A protein surface built largely from β-strands poses a mixed chemical problem. Its exposed backbone needs hydrogen-bond partners, its nonpolar side chains lie among charged ones, and a binder must make up for the water it displaces from each. The target here, bacterial S-adenosylmethionine decarboxylase proenzyme, offers such a surface, bordered by loops.

The target sequence is: MKKGESLGRHILVEAYDCDREALDNIRELQEAMETAAEKAGATVVESAFRKFQPHGISGVLVISESHLTIHTWPEFGYAAIDLFTCGCNADPWKAFEHLSTYLKSSRTTSIEIQRGCISPGNDGEISLDLEKEKAL

The starting design is a 91-residue minibinder: GKRRRRKKMEVTIHAPTLEEGKQVLERYLEYIVKVAAEGGYDVIDIRVNYTDKDGKPRVLFYEVDLDTSRNEKGRLVVDATLTLLREEEAQ

All structures and binding effects described here are computed predictions, not experimental findings. Each step makes substitutions in the working design, the best binder so far. Target residues are marked as such, and all others belong to the binder.

## Step 1: Positions 12 and 35

Thr12, in strand 1, rests against target Trp93 and pairs its backbone with target Glu112. Val35, in helix 1, touches target Cys117. Do Thr12Pro and Val35Glu reduce binding?

No, predicted binding increases, and both substitutions enter the working design. Pro12 keeps the old contacts and also packs against target Glu112, while Glu35 only grazes the target. Nearby, Tyr31 gains a hydrogen bond to target Arg115. Proline has no backbone NH, but its carbonyl can still accept a hydrogen bond, so its ring may add packing without spoiling the pairing. Neither substitution can be credited alone.

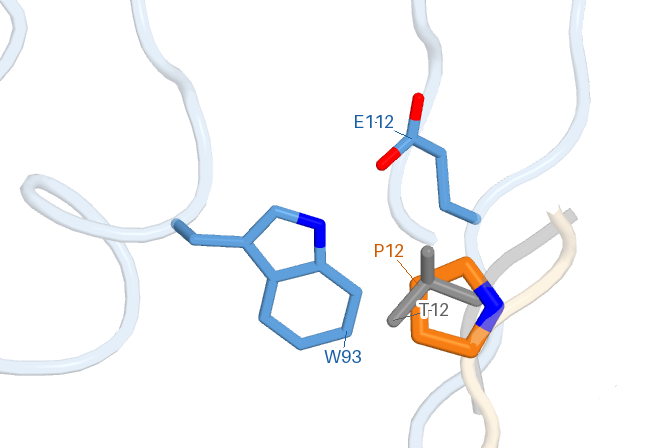
Thr12Pro beside target Trp93 and Glu112, with the old side chain gray, the new one orange and target residues blue. Only one of the repeated predictions is pictured each time, with dashes for its possible hydrogen bonds; the discussion ignores those that don't recur across predictions.

## Step 2: Positions 22 and 24

In helix 1, Lys22 lies against target Leu136, and Val24 against target Thr109 and Ile111. Would Lys22Glu with Val24Arg be a gain or a loss?

A large predicted loss, so neither is kept. Glu22 loses steady contact. Arg24 still touches target Ile111, forms a salt bridge with target Glu14 and bonds to the backbone of target Leu12. Those polar contacts may not repay the cost of fitting a long, charged group where a compact, nonpolar one sat.

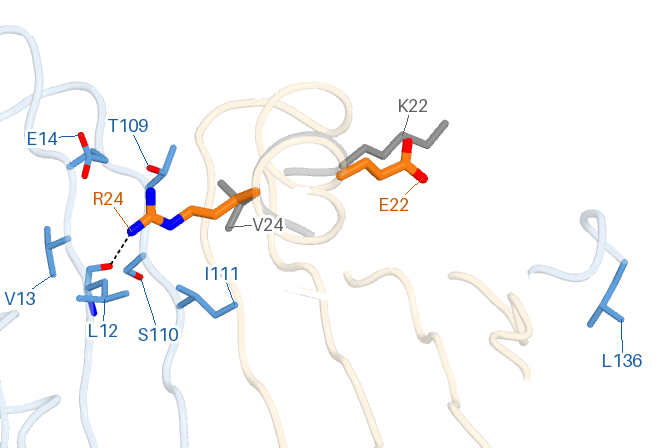
Val24Arg and Lys22Glu with target Leu12, Glu14, Thr109, Ile111 and Leu136.

## Step 3: Position 32

Ile32, in helix 1, only brushes target Ile111. After Ile32Gly, does binding go down?

Yes, it goes down in the prediction, and isoleucine stays. Gly32 makes no lasting contact, and Tyr28 and Glu30 lose their packing on target Leu12 and Leu128, respectively. Glycine favors helices poorly, so it probably loosens the segment that positions these neighbors.

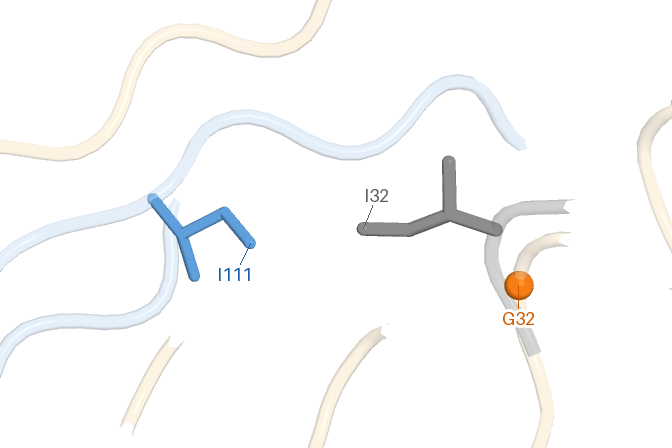
Ile32Gly beside target Ile111.

## Step 4: Positions 28 and 29

From helix 1, Tyr28 spans target Leu12, Ile111 and Ile113, while Leu29 meets target Leu130 and Lys132. Would you expect Tyr28Leu and Leu29Phe to help the binder engage?

No, they are predicted to hinder it severely, and both are dropped. Phe29 keeps the same partners, but Leu28 reaches only target Ile111. Leucine likely covers this nonpolar patch less well than an aromatic ring, though the added bulk at 29 could also matter.

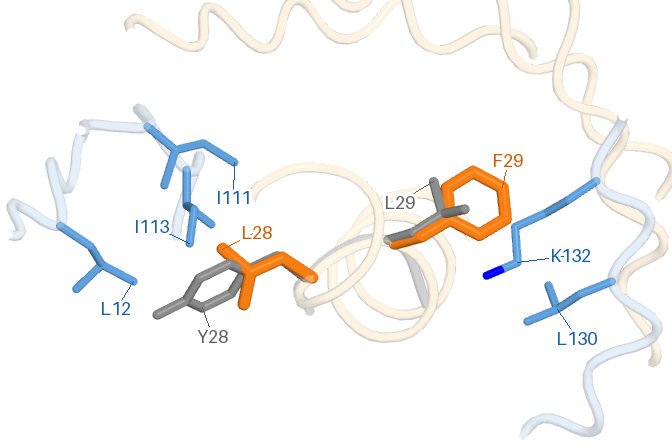
Tyr28Leu and Leu29Phe with target Leu12, Ile111, Ile113, Leu130 and Lys132.

## Step 5: Positions 41 and 76

The loop residue Tyr41 hydrogen-bonds to target Glu5 and Gln114. Leu76, in strand 4, touches target Asn122 and Ile126 and pairs with target Ser127. Can a variant with Tyr41Ile and Leu76Phe out-bind the working design?

No, the prediction is roughly a tie, and the working design stands. Phe76 preserves leucine's contacts, while Ile41 merely skims target Gly4. New packing by Ala37 and Glu38 on target Ile126 may offset the lost tyrosine bonds.

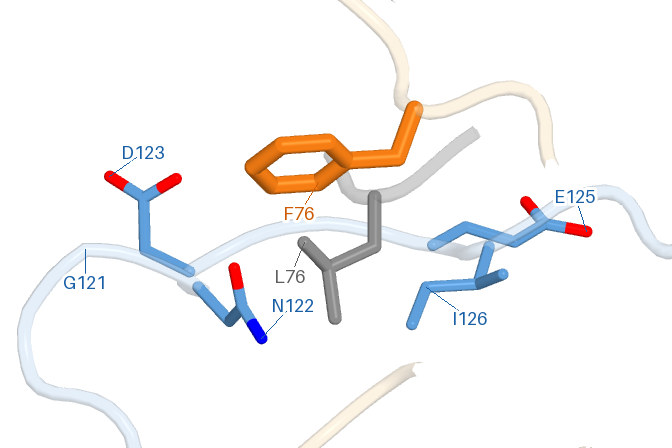
Leu76Phe with target Asn122, Glu125 and Ile126.

## Step 6: Positions 11 and 82

Val11, in strand 1, sits on target Ile111. Leu82, in strand 4, touches target Lys132 and pairs with the backbone of target Glu131 and Glu133. Do Val11Ser and Leu82Lys reduce binding?

Yes, modelled binding falls sharply, and both are discarded. Ser11 bonds instead to target Trp93 and Glu112, Pro12 loses its backbone pairing, and Lys82 loses its own. Replacing nonpolar side chains with polar ones seems to unsettle both strands.

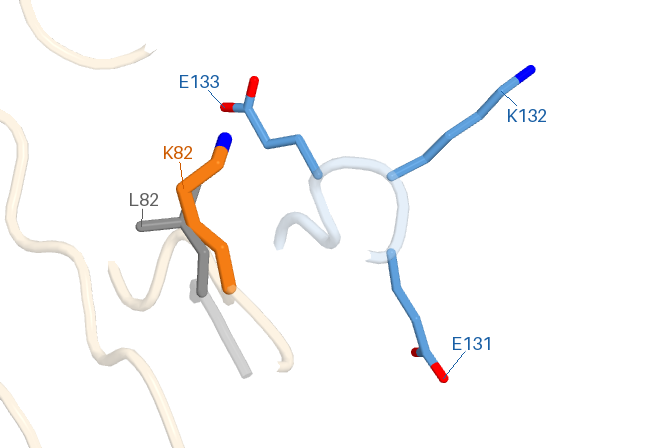
Leu82Lys with target Glu131, Lys132 and Glu133.

## Step 7: Positions 28 and 30

Tyr28 covers target Leu12, Ile111 and Ile113, and its helix neighbor Glu30 leans on target Leu128. Would Tyr28Lys with Glu30Leu be a gain or a loss?

A heavy computed loss, so the working design is unchanged. The variant cannot be placed reliably on the target, leaving no contacts to interpret. A charge facing the nonpolar patch is a plausible cause, consistent with step 4.

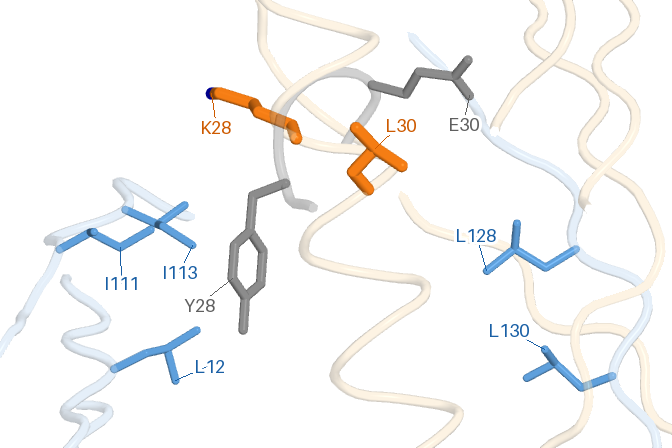
Tyr28Lys and Glu30Leu with target Leu12, Ile111, Ile113 and Leu128.

## Step 8: Positions 14 and 35

His14, in strand 1, lies against target Trp93 and pairs with target Ser110. Glu35 lightly touches target Gln114, Gly116 and Cys117. After His14Ser and Glu35Trp, does binding go down?

Yes, it is predicted to fall, and neither is retained. Ser14 keeps the backbone pairing but no longer packs on target Trp93. Trp35 reaches target Ile113, which Tyr31 gives up. The tryptophan may therefore just trade one contact for another while serine leaves a gap.

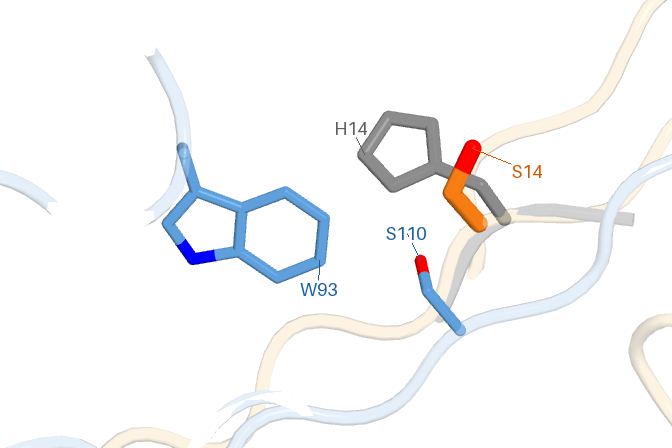
His14Ser with target Trp93 and Ser110.

## Step 9: Positions 20 and 29

In helix 1, Glu20 forms a salt bridge with target Arg107, and Leu29 contacts target Leu130 and Lys132. Would you expect Glu20Ile and Leu29Lys to help?

No, predicted engagement is far poorer, and both are set aside. Ile20 scarcely reaches target Arg107, Lys29 finds no stable partner, and Glu26 loses its salt bridge to target Lys132. The likely trouble is a double mismatch, with hydrocarbon offered to a charge and a charge offered to hydrocarbon.

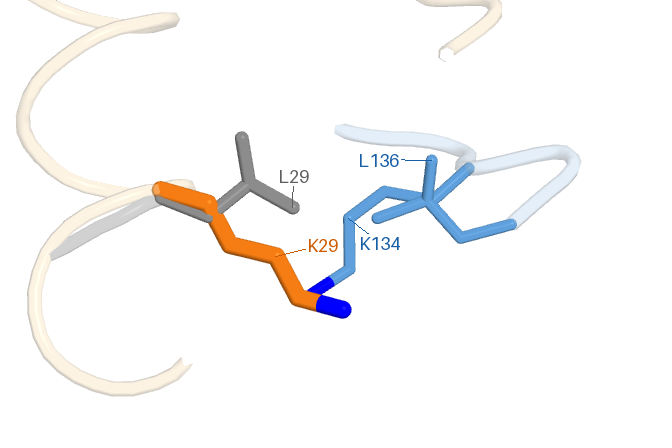
Leu29Lys with target Lys134 and Leu136, the old binder laid onto the new pose.

## Step 10: Positions 13, 79 and 80

Ile13, in strand 1, presses on target Ile111. In strand 4, Asp79 sits near the like-charged target Asp129, and Ala80 pairs with target Asp129 and Glu131. Can Ile13Gln, Asp79Gln and Ala80Met together beat the working design?

No, the variant falls far short in the model and is rejected. The binder docks differently: Gln13 loses steady contact, Gln79 touches target Glu131, and Met80 lacks the backbone bonds. Any relief of charge repulsion appears outweighed by lost packing and pairing.

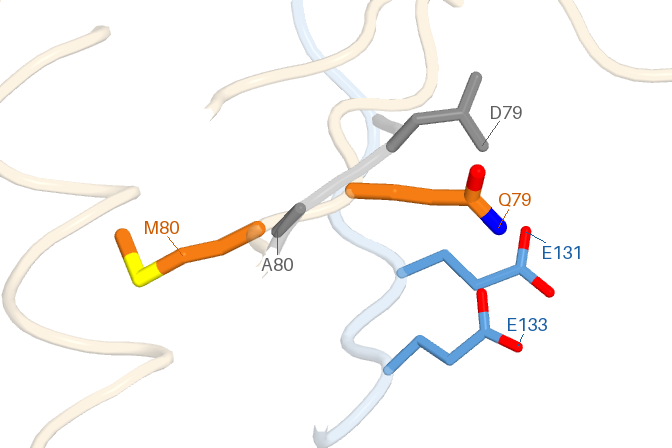
Ala80Met and Asp79Gln with target Glu131 and Glu133, the old binder laid onto the new pose.

## Step 11: Positions 15 and 30

Ala15, in strand 1, grazes target Thr108 and Thr109, while Glu30 rests on target Leu128. Do Ala15Pro and Glu30Pro reduce binding?

Yes, greatly, by prediction, and neither is carried forward. No dependable bound arrangement emerges. Proline within helix 1 would remove a helical hydrogen bond and may kink it, and proline at 15 could distort the strand.

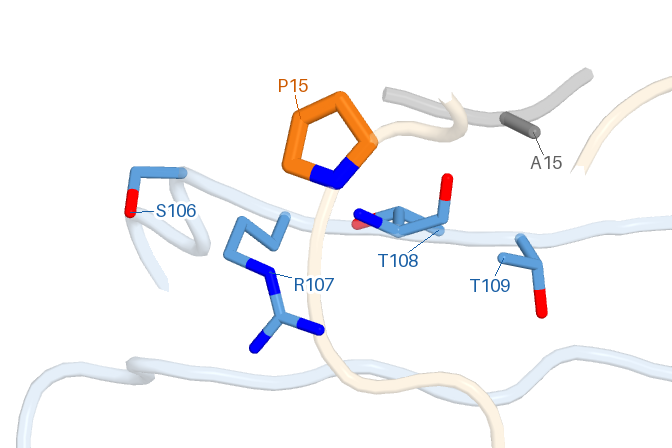
Ala15Pro with target Arg107, Thr108 and Thr109, the variant laid onto the earlier design's pose.

## Step 12: Position 7

Lys7, in a loop, packs against target Glu5 and forms a salt bridge with it. Would Lys7Ala be a gain or a loss?

A predicted gain, and Ala7 joins the working design. Alanine hardly touches target Gly4, but Gly39 and Tyr41 now hydrogen-bond to that residue's backbone, while Tyr31 loses its bond to target Arg115. Exposed salt bridges are often worth little, and removing the long lysine may let the target's N-terminal segment settle closer.

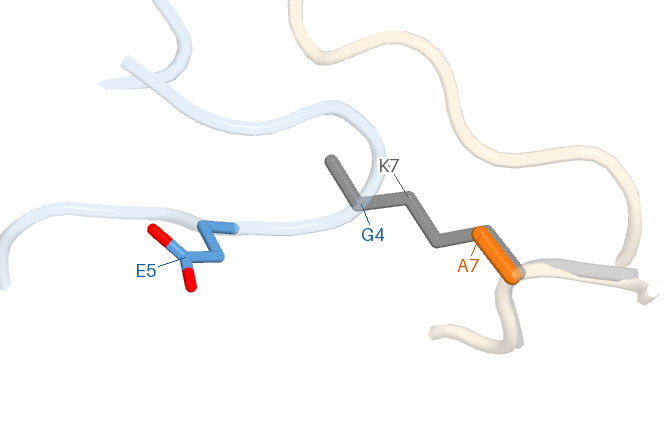
Lys7Ala with target Gly4 and Glu5.

## Step 13: Positions 9 and 13

Along strand 1, Met9 contacts target Gln114 and Ile13 contacts target Ile111. After Met9Arg and Ile13Val, does binding go down?

Yes, computed binding drops steeply, so both are left out. Each new residue keeps its predecessor's partner, and these contacts do not explain so large a change. Elsewhere, Tyr41 loses some of its hold on target Glu5 and Ser6, which may contribute.

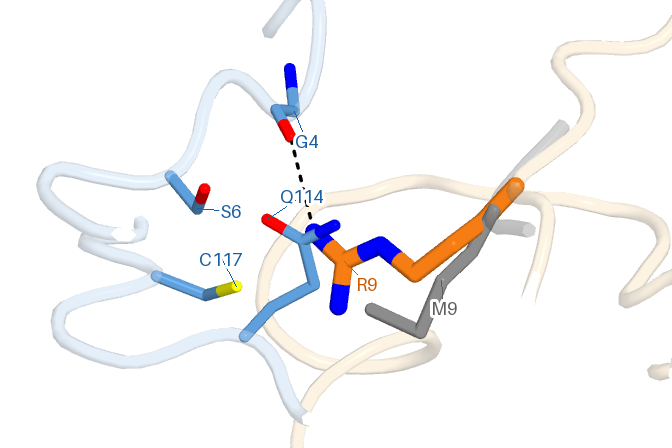
Met9Arg with target Gly4, Ser6, Gln114 and Cys117.

## Step 14: Positions 38, 40 and 62

Glu38, late in helix 1, lies against target Cys117, Ile118, Ser119 and Asn122, hydrogen-bonding to the latter pair. Gly40, in the following loop, brushes target Lys3 and Gly4, and Tyr62, in strand 3, touches target Leu136. Would you expect Glu38Ala, Gly40Asn and Tyr62Met to help?

Yes, they are predicted to help, and all three are adopted. Ala38 makes a backbone hydrogen bond to target Asn122. Asn40 bonds to target Ser119 and Asn122 and packs on target Lys3, while Met62 has no regular contact. A neutral amide may serve this loop at a lower desolvation cost than glutamate, although the three effects are not separated.

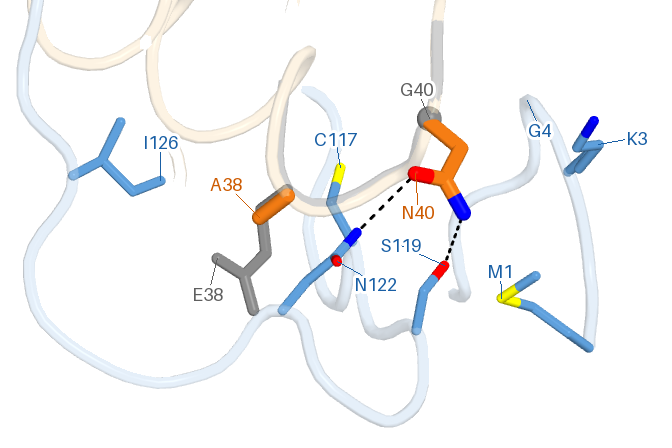
Glu38Ala and Gly40Asn with target Lys3, Gly4, Cys117, Ser119 and Asn122.

## Step 15: Positions 12, 34 and 61

Pro12 packs against target Trp93 and Glu112, and Lys34, in helix 1, against target Ile126 and Leu128. Phe61, in strand 3, has no steady target partner. Can a variant with Pro12Thr, Lys34Glu and Phe61Lys out-bind the working design?

No, its predicted binding is far weaker, and it is discarded. Thr12 still pairs with target Glu112 but no longer packs on it, and Glu34 keeps only glancing contacts. Lys61 stays off the interface, so any harm it does may come through the binder's fold.

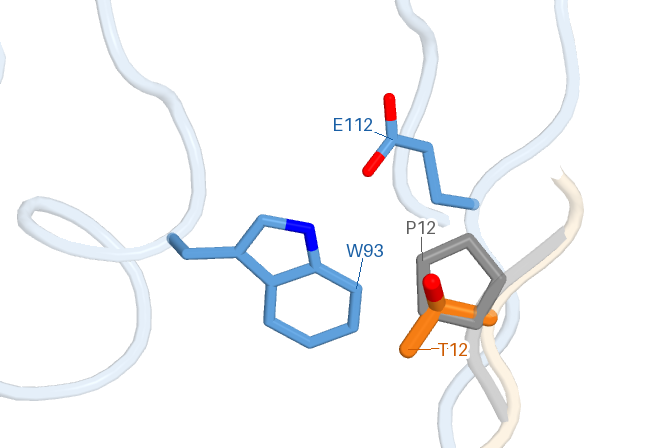
Pro12Thr with target Trp93 and Glu112.

## Step 16: Position 10

Glu10, in strand 1, makes only light contact with target Glu112 and Gln114. Does Glu10Phe reduce binding?

No, predicted binding holds about level, and Glu10 remains. Phe10 just skims target Gln114, which suggests that this position offers little surface for either side chain to use.

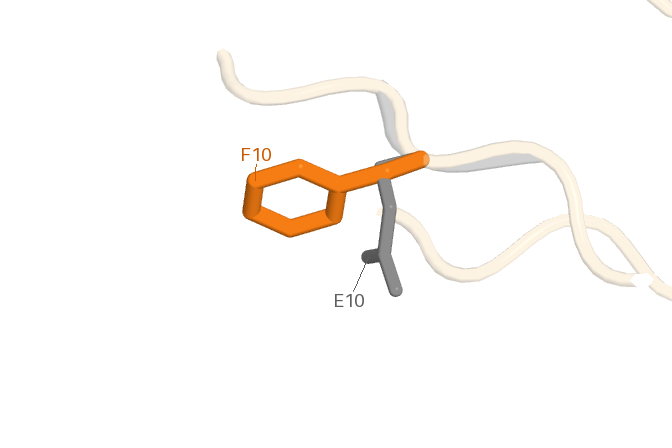
Glu10Phe, with no target residue close enough to be drawn.

## Step 17: Positions 12 and 38

Pro12 sits against target Trp93 and Glu112, and the backbone of Ala38 bonds to target Asn122. Would restoring the starting residues, through Pro12Thr and Ala38Glu, be a gain or a loss?

A large modelled loss, so neither is restored. Thr12 again gives up packing on target Glu112. Glu38 returns to target Cys117, Ser119 and Asn122, but Asn40 loses its bond to target Ser119, hinting at competition for that loop. As in step 15, Tyr28 also slips off target Ile113, so proline may help seat the wider interface.

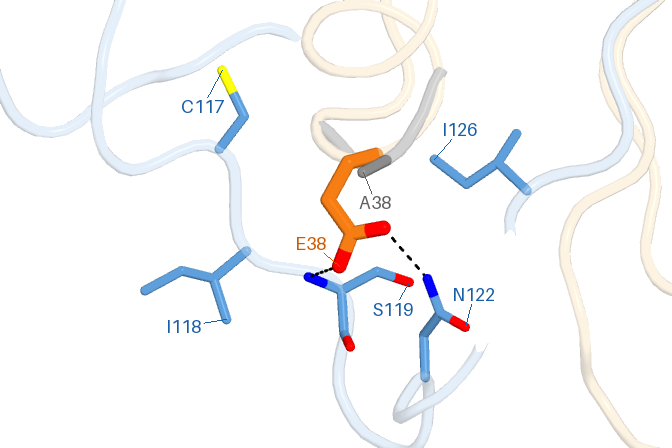
Ala38Glu with target Cys117, Ile118, Ser119, Asn122 and Ile126.

## What the target asks of a binder

The best design comes from step 14 and is predicted to bind far better than the start. It carries Lys7Ala, Thr12Pro, Val35Glu, Glu38Ala, Gly40Asn and Tyr62Met.

Its sequence is: GKRRRRAKMEVPIHAPTLEEGKQVLERYLEYIVKEAAAGNYDVIDIRVNYTDKDGKPRVLFMEVDLDTSRNEKGRLVVDATLTLLREEEAQ

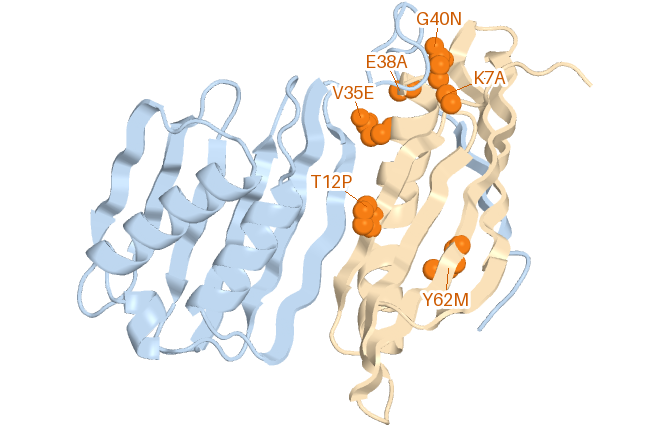
The final complex, with the target pale blue, the binder pale orange and side chains that differ from the start as orange spheres.

The predictions favor backbone pairing on both sides of the site: strand 1 with target Ser110 and Glu112, and strand 4 along target Ser127 to Glu133. They favor nonpolar Val11, Ile13 and Val24 around target Ile111, a broad aromatic ring at 28, and leucines at 29 and 82. His14 covers target Trp93, and Glu20 answers the charge of target Arg107. A small residue is preferred at 7, and the best design combines proline at 12 with alanine at 38 and a neutral amide at 40. Most of these preferences are inferred from grouped substitutions.

The same predictions argue against adding charged or polar groups to the nonpolar contacts, putting glycine or proline in the middle of helix 1, and disturbing the paired strands for the sake of a new side-chain contact.